A lone arginine stood out on a site otherwise built from acidic and hydrophobic residues, most of them in helices. The target was a DUF3562 domain-containing protein from Rhizobiaceae, possibly one domain of it, and the binder was a 124-residue nanobody. All structures and outcomes were computed, with nothing measured by experiment.

Target: MPLEIDMTSDSFDKMVRFLVDDQAVSNDDIRAAIDELDEDLLTARYRSAPVPFERFRLRKVLRAVALERGVGCQSSNSG

Starting nanobody: QVQLQESGGGLVQPGGSLRLSCAASGRPISIFAMGWFRQAPGKGREFVASISGGRGSTDYTDSVKGRFTISRDNAKNTMYLQMNNLKPEDTATYYCARGLGYSRSSGLSDYDHWGQGTQVTVSS

The predicted pose of the binder on its target:
């Protein structure tokens, strides 16, 4: 039997769209959260500790949100 | 790191209302799910309410549905719990918590930063 509730199939895409459009979540908040999650991953690797799946998933979502909002690093064309 | 500080607890008569606040500092909470838990003496910490990241969808334990409302103000980096029609069984220390990720949860293990708690006492 198909799982109708789970048939939306890509809660990742829904979460990305929801956050991209959410004006209560600033670009600075997105950057700060990505930095925090990167620190957590580095710390876990150093301590040989597991990282919860939700933190990996959130990091992937936030990177997609940042890309869609144009929050990435600017390349210098004025060299 | 993120630090959470609850406020707004106190002594109230049955049928009364209180509004709890959870002020976050150090890091933003807007991306993360947040939750309220409570612990009565001699009991374990139990789920009360949670709210997802962003604009926030909410969930509640059955005994508080219709009486409690969780909300967040991401611009102020603060979460709230409005508690109406309070009952003696609501007496507990209330803790706010920031989740590991975006999605709301009733599970204690899905939260990794906790406040120190605020006491709510409902007594006739």

Numbering ran sequentially along each chain. Every mutation was made in the binder, on the incumbent, meaning the best design so far.

## Design 1

Pro28→Asp in CDR1 was paired with Asp112→Leu in CDR3. The proline had rested on target Asp29 and Ala32, and the aspartate had formed a salt bridge with target Arg55. Bearing these mutations, the binder was predicted to bind about as strongly as before, and the incumbent stayed. Asp28 sat near the like-charged target Asp29 and Leu112 only grazed target Arg55, but new contacts, including a salt bridge from binder Arg27 to target Asp40, may have compensated.

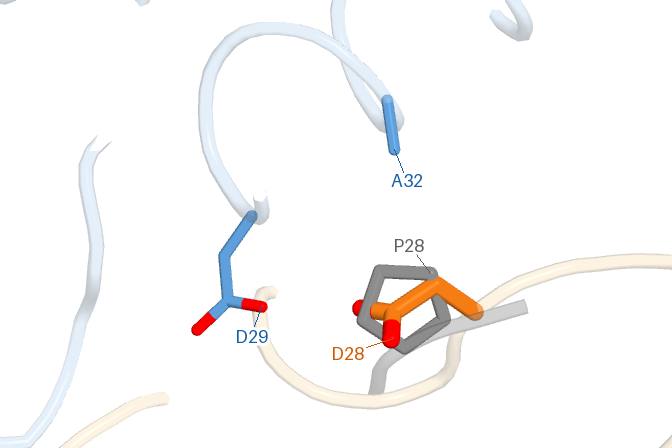
Pro28→Asp beside target Asp29 and Ala32, with the old side chain gray, the new one orange and target residues blue. These views use one predicted model apiece and draw its polar contacts as dashes; some don't hold up in repeat predictions, and the text doesn't count them.

## Design 2

Gly54→Asn, Arg98→Tyr and Tyr102→Asn came together. Gly54 had skimmed target Asp22 and Val25, Arg98 had paired with target Glu36, and Tyr102 had covered target Met15, Phe18 and Leu19. This variant was a far weaker predicted binder than the incumbent and was dropped. No reliable pose emerged, perhaps because a salt bridge and an aromatic contact were removed at once.

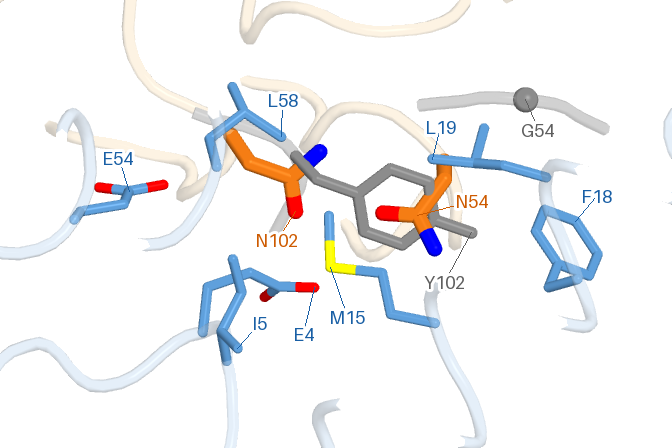
Tyr102→Asn and Gly54→Asn, with target residues including Met15, Phe18 and Leu19.

## Design 3

Tyr102→Arg alone replaced the ring lying on target Met15, Phe18 and Leu19. Relative to the incumbent, it was expected to bind worse and was discarded. Arg102 kept Phe18 and Leu19 but lost Met15, and binder Ile31 left target Ala33. A flexible, charged side chain probably suited this greasy patch less than a ring.

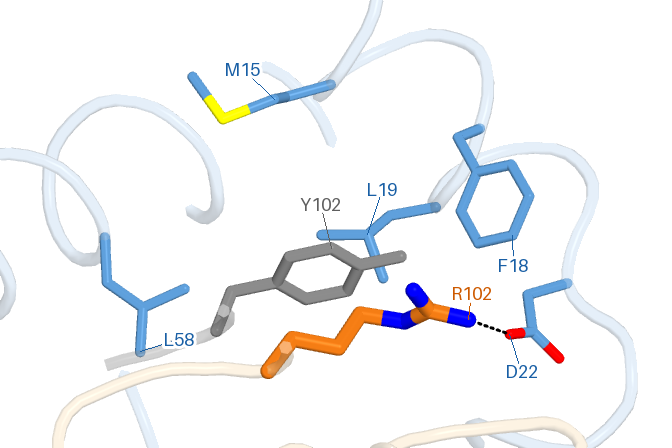
Tyr102→Arg among target Met15, Phe18 and Leu19.

## Design 4

Arg55→His, Leu100→Asp and Ser103→Phe were combined. Binder Arg55 had lain against target Phe18 and Asp22, Leu100 against target Pro52 and Arg55, and Ser103 just within reach of target Met15. With these mutations, the binder was modelled to bind far less strongly, leaving the incumbent in place. Phe103 settled on Met15, but His55 and Asp100 hardly met the target, so lost packing plausibly outweighed the gain.

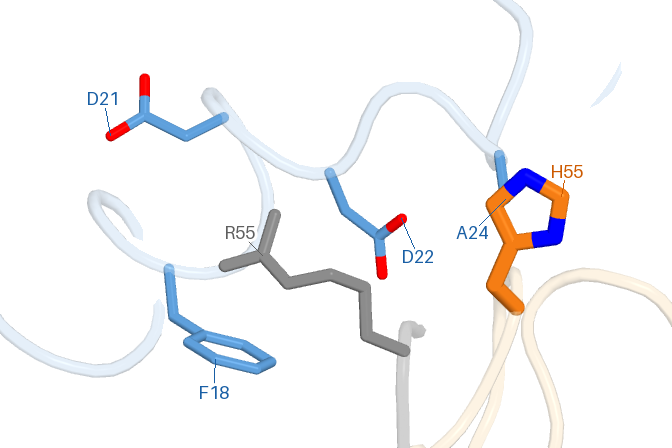
Arg55→His near target Phe18, Asp22 and Ala24.

## Design 5

Asp112→Asn removed the charge from the salt-bridge partner of target Arg55. The variant was a stronger predicted binder and became the incumbent. Asn112 only brushed that arginine, so the contacts did not explain the gain. Possibly the bridge had not repaid the cost of stripping water from a carboxylate.

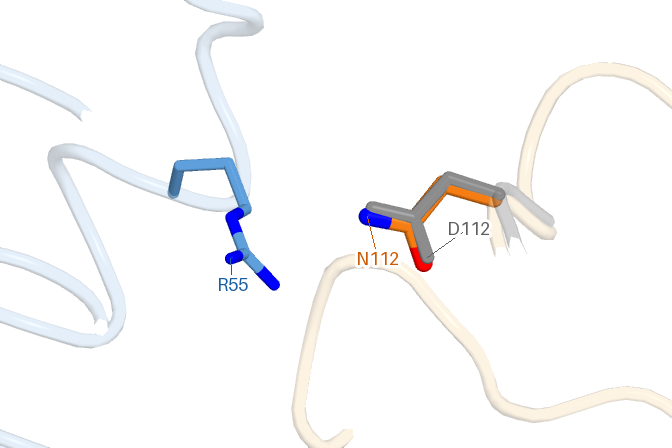
Asp112→Asn beside target Arg55.

## Design 6

Pro28→Leu, Arg98→Ser and Leu100→Ile altered the residues meeting, respectively, target Asp29 and Ala32, target Glu36, and target Pro52 and Arg55. Against the incumbent, the combination was expected to bind far worse and was set aside. The binder could not be placed with confidence. Losing the Glu36 salt bridge may have contributed, though no mutation was isolated.

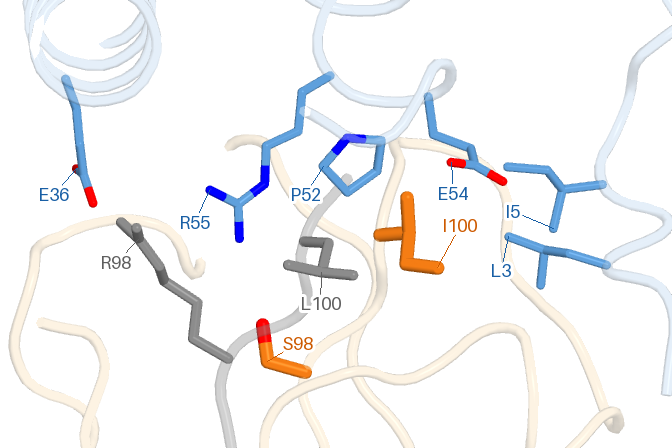
Leu100→Ile and Arg98→Ser, with target residues including Glu36, Pro52 and Arg55.

## Design 7

Arg55→Ser accompanied Ser103→Asp. In the incumbent, binder Arg55 had leaned on target Phe18 and made a salt bridge and a backbone hydrogen bond with target Asp22, while Ser103 had grazed target Met15 and Arg57. So mutated, the binder had roughly unchanged predicted strength, and the incumbent stayed. The pose shifted, and Ser55 merely skimmed Phe18. Asp103 paired with target Arg57 but approached the like-charged target Glu54, so gains and losses may have cancelled.

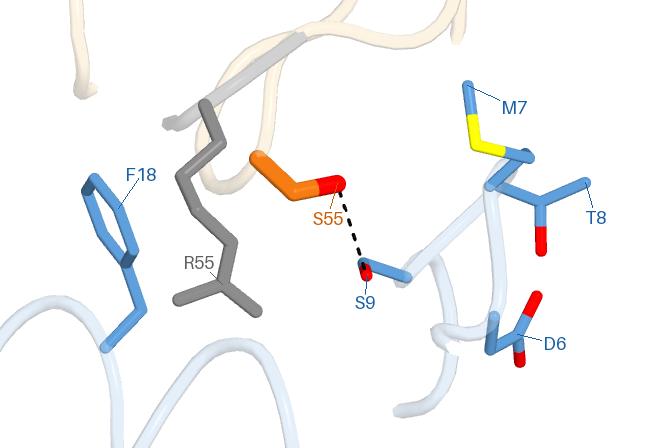
Arg55→Ser, with the old binder laid onto the new pose, near target Asp6, Met7, Thr8, Ser9 and Phe18.

## Design 8

Ser30→Thr, Phe32→Ile and Arg98→Asn came next. Ser30 had hydrogen-bonded to target Asp29, Phe32 had sat on target Ala33 and Leu58, and Arg98 had bridged to target Glu36. This variant was a much weaker binder in the predictions and was dropped. No dependable pose was found, and losing both the ring and the charge was a plausible cause.

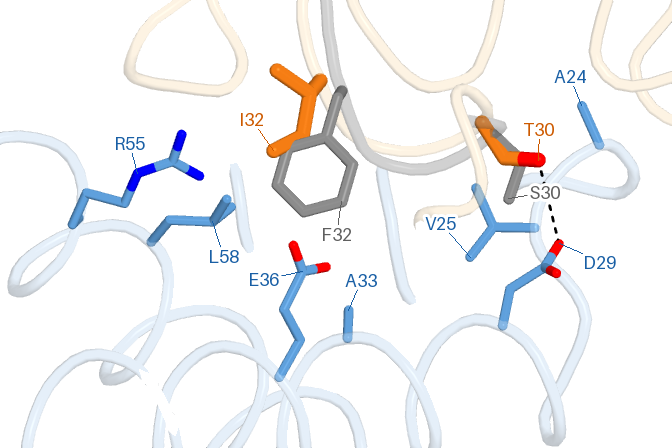
Phe32→Ile and Ser30→Thr, with target residues including Asp29, Ala33 and Leu58.

## Design 9

Arg98→Glu, Ser103→Ala and Asn112→Ser were made together. Arg98 had paired with target Glu36 while lying near the like-charged target Arg55, and the other two had touched the target only lightly. Relative to the incumbent, the design was expected to bind far worse and was discarded. Ser112 hydrogen-bonded to target Arg55, but Glu98 scarcely reached it and Ala103 made no lasting contact. Giving up the Glu36 salt bridge probably cost more than relieving the repulsion saved.

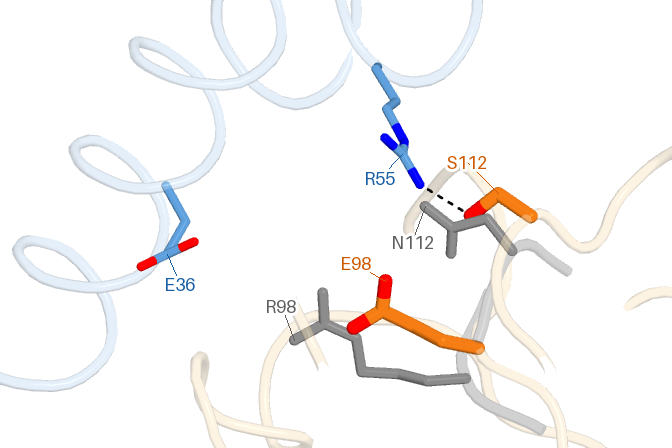
Arg98→Glu and Asn112→Ser beside target Glu36 and Arg55.

## Design 10

Ser30→Asn enlarged a hydrogen-bond partner of target Asp29. Carrying this mutation, the binder was predicted to bind less strongly, and the incumbent stayed. Asn30 kept the bond and added one to the backbone of target Ala24, yet binder Ile31 lost target Ala33. The extra bulk may have nudged CDR1 out of its best fit.

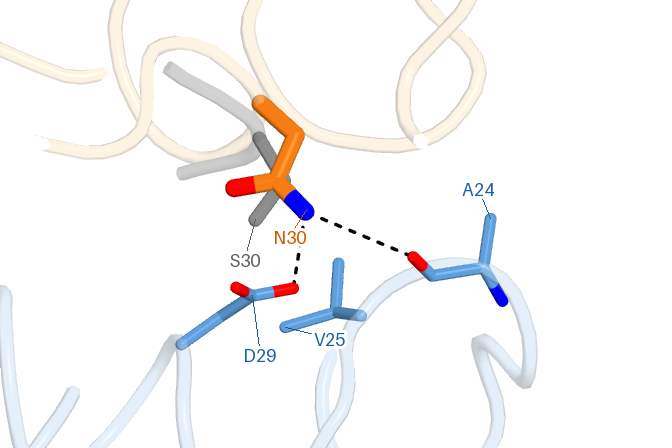
Ser30→Asn near target Ala24, Val25 and Asp29.

## Design 11

Ser30→Arg, Gly54→Ala and Tyr102→Val changed the partner of target Asp29, the glycine skirting target Asp22, Ala24 and Val25, and the ring on the target's Met15 patch. The variant was a far weaker predicted binder than the incumbent and was set aside. Its pose was unresolved. Crowding at the two small residues or poor coverage by valine could each have contributed.

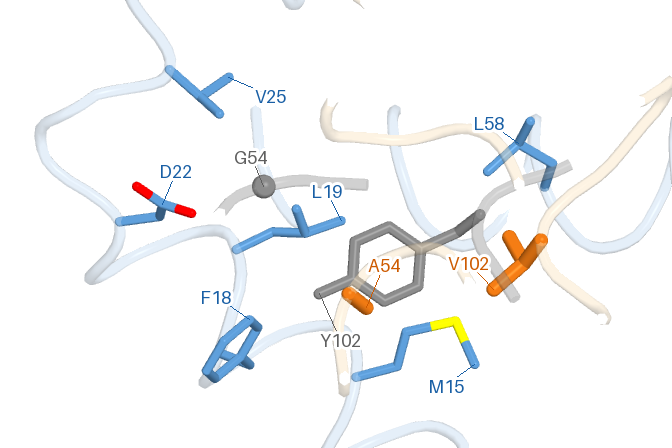
Tyr102→Val and Gly54→Ala, with target residues including Met15, Phe18, Leu19, Asp22 and Val25.

## Design 12

Pro28→Thr, Arg55→Ser and Ser57→Pro were combined. Pro28 had rested on target Asp29 and Ala32, binder Arg55 had engaged target Phe18 and Asp22, and Ser57 had made no persistent contact. Compared with the incumbent, the design was expected to bind better, and all three mutations were carried forward. Ser55 held Asp22 through backbone and side-chain hydrogen bonds, Thr28 touched the target lightly, and binder Ser30 gained packing against target Asp29. Pro57 made no steady contact but may have stiffened CDR2. The credit could not be divided.

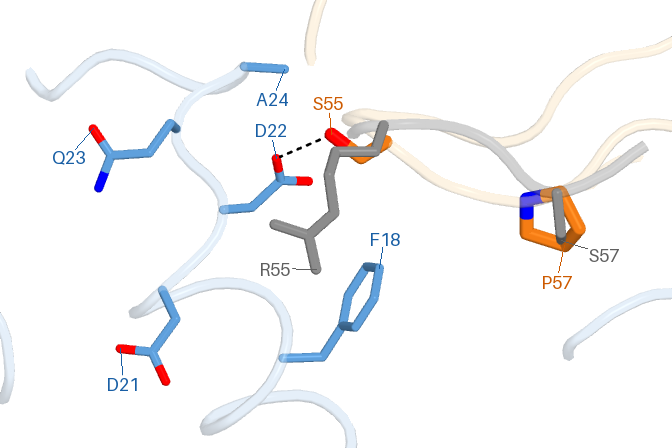
Arg55→Ser and Ser57→Pro near target Phe18, Asp22 and Ala24.

## Design 13

Ser55→Thr and Gly56→Ala each added a methyl group, to the partner of target Asp22 and to a glycine grazing target Phe18. Bearing both, the binder was modelled to bind less strongly, and the incumbent stayed. The contacts were unchanged and offered no explanation, though the loop may have been strained.

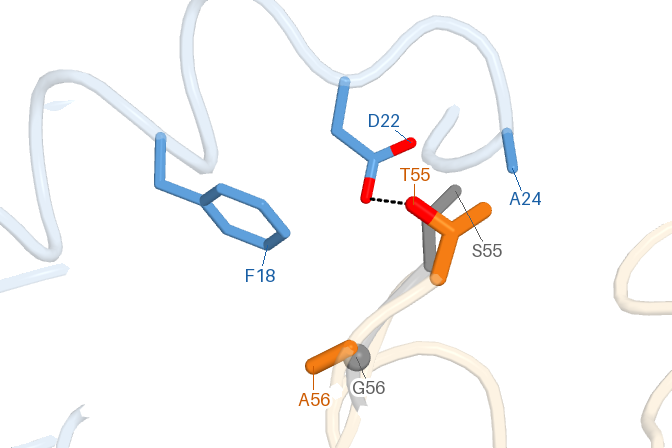
Ser55→Thr and Gly56→Ala near target Phe18, Asp22 and Ala24.

## Design 14

Arg104→Ile changed a residue without a steady target contact, and Asn112→Asp changed one brushing target Arg55. This variant was a weaker predicted binder than the incumbent and was dropped. Asp112 regained its salt bridge, while Ile104 found no lasting partner. The result agreed with design 5 in disfavoring aspartate there, although Ile104 may have shared the blame.

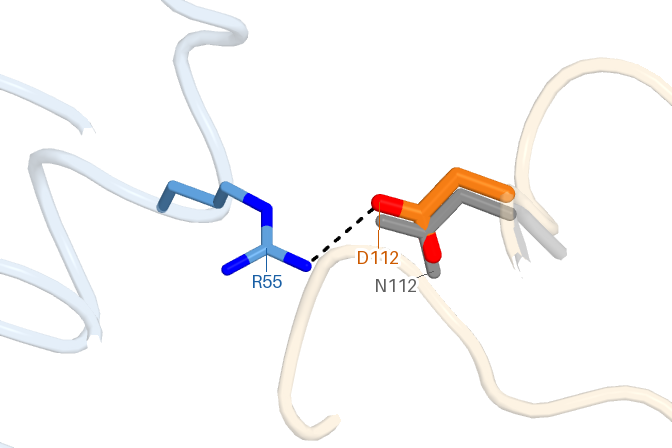
Asn112→Asp beside target Arg55.

## Design 15

Ile31→Val and Tyr102→Phe trimmed two side chains. Ile31 had contacted target Val25, Ala33, Leu58 and Leu62, and Tyr102 by then lay on target Met15 and Leu19. Relative to the incumbent, the pair was expected to bind better and was kept. Val31 retained only Val25 and Leu62, while Phe102 covered Met15, Phe18 and Leu19. Shedding a hydroxyl may have suited that nonpolar patch, but neither mutation was tested alone.

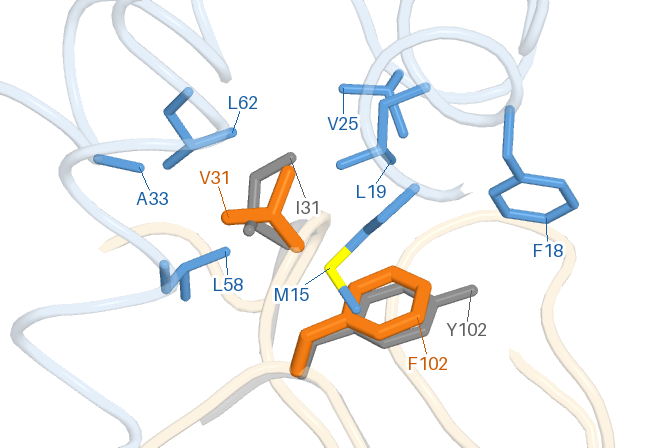
Ile31→Val and Tyr102→Phe among target Met15, Phe18, Leu19, Val25, Leu58 and Leu62.

## Design 16

Gly53→Arg, Ser55→Ile and Gly56→Arg enlarged CDR2, where the glycines had skimmed target Phe18 and the serine had bonded to target Asp22. With these mutations, the binder was predicted to bind far less strongly, and the incumbent stayed. Arg53 paired with Asp22 and Ile55 met Phe18, but the pose shifted, and binder Phe102 moved from target Phe18 and Leu19 to target Arg57, Leu58 and Val61. The added bulk probably displaced the ring.

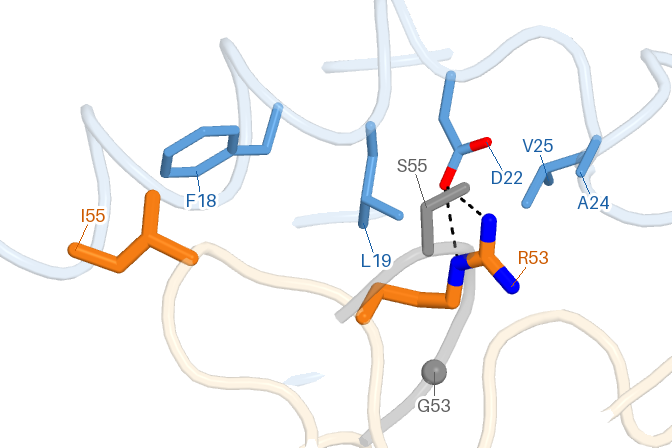
Gly53→Arg and Ser55→Ile, with the old binder laid onto the new pose, near target Phe18, Leu19 and Asp22.

## The resulting binder

Design 15 was the overall best, carrying Pro28→Thr, Ile31→Val, Arg55→Ser, Ser57→Pro, Tyr102→Phe and Asp112→Asn. It had a confidently modelled interface and was predicted to bind far better than the start.

Final sequence: QVQLQESGGGLVQPGGSLRLSCAASGRTISVFAMGWFRQAPGKGREFVASISGGSGPTDYTDSVKGRFTISRDNAKNTMYLQMNNLKPEDTATYYCARGLGFSRSSGLSDYNHWGQGTQVTVSS

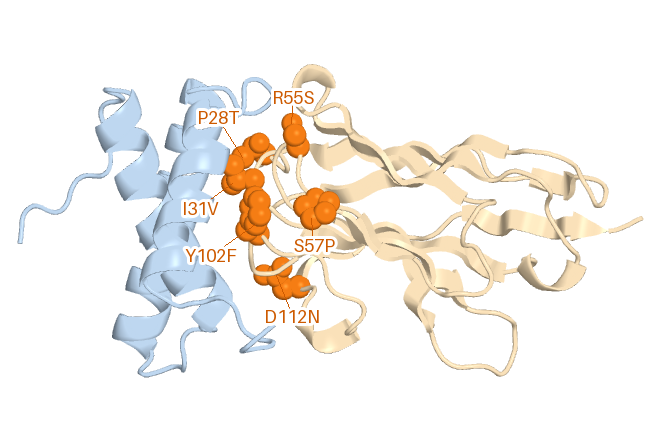
The whole final complex, with the target pale blue, the binder pale orange and side chains that differ from the start as orange spheres.

## What the target wanted

The predictions favored a hydrophobic center, with an aromatic ring at binder position 102 over target Met15, Phe18 and Leu19. Binder Val31 lay on target Val25 and Leu62, Phe32 on target Ala33, Leu37 and Leu58, and Leu100 on target Pro52 and Arg55.

Around that center, they favored serines at binder positions 30 and 55 for target Asp29 and Asp22, and neutral asparagine over aspartate at 112. Arg98 appeared worth keeping for target Glu36, since every design replacing it fared far worse, although always with other mutations present.

They disfavored arginine at 102, larger residues at 30 and, in the combinations tried, added bulk at 53 to 56. An extra hydrogen bond or salt bridge was no guarantee of stronger predicted binding.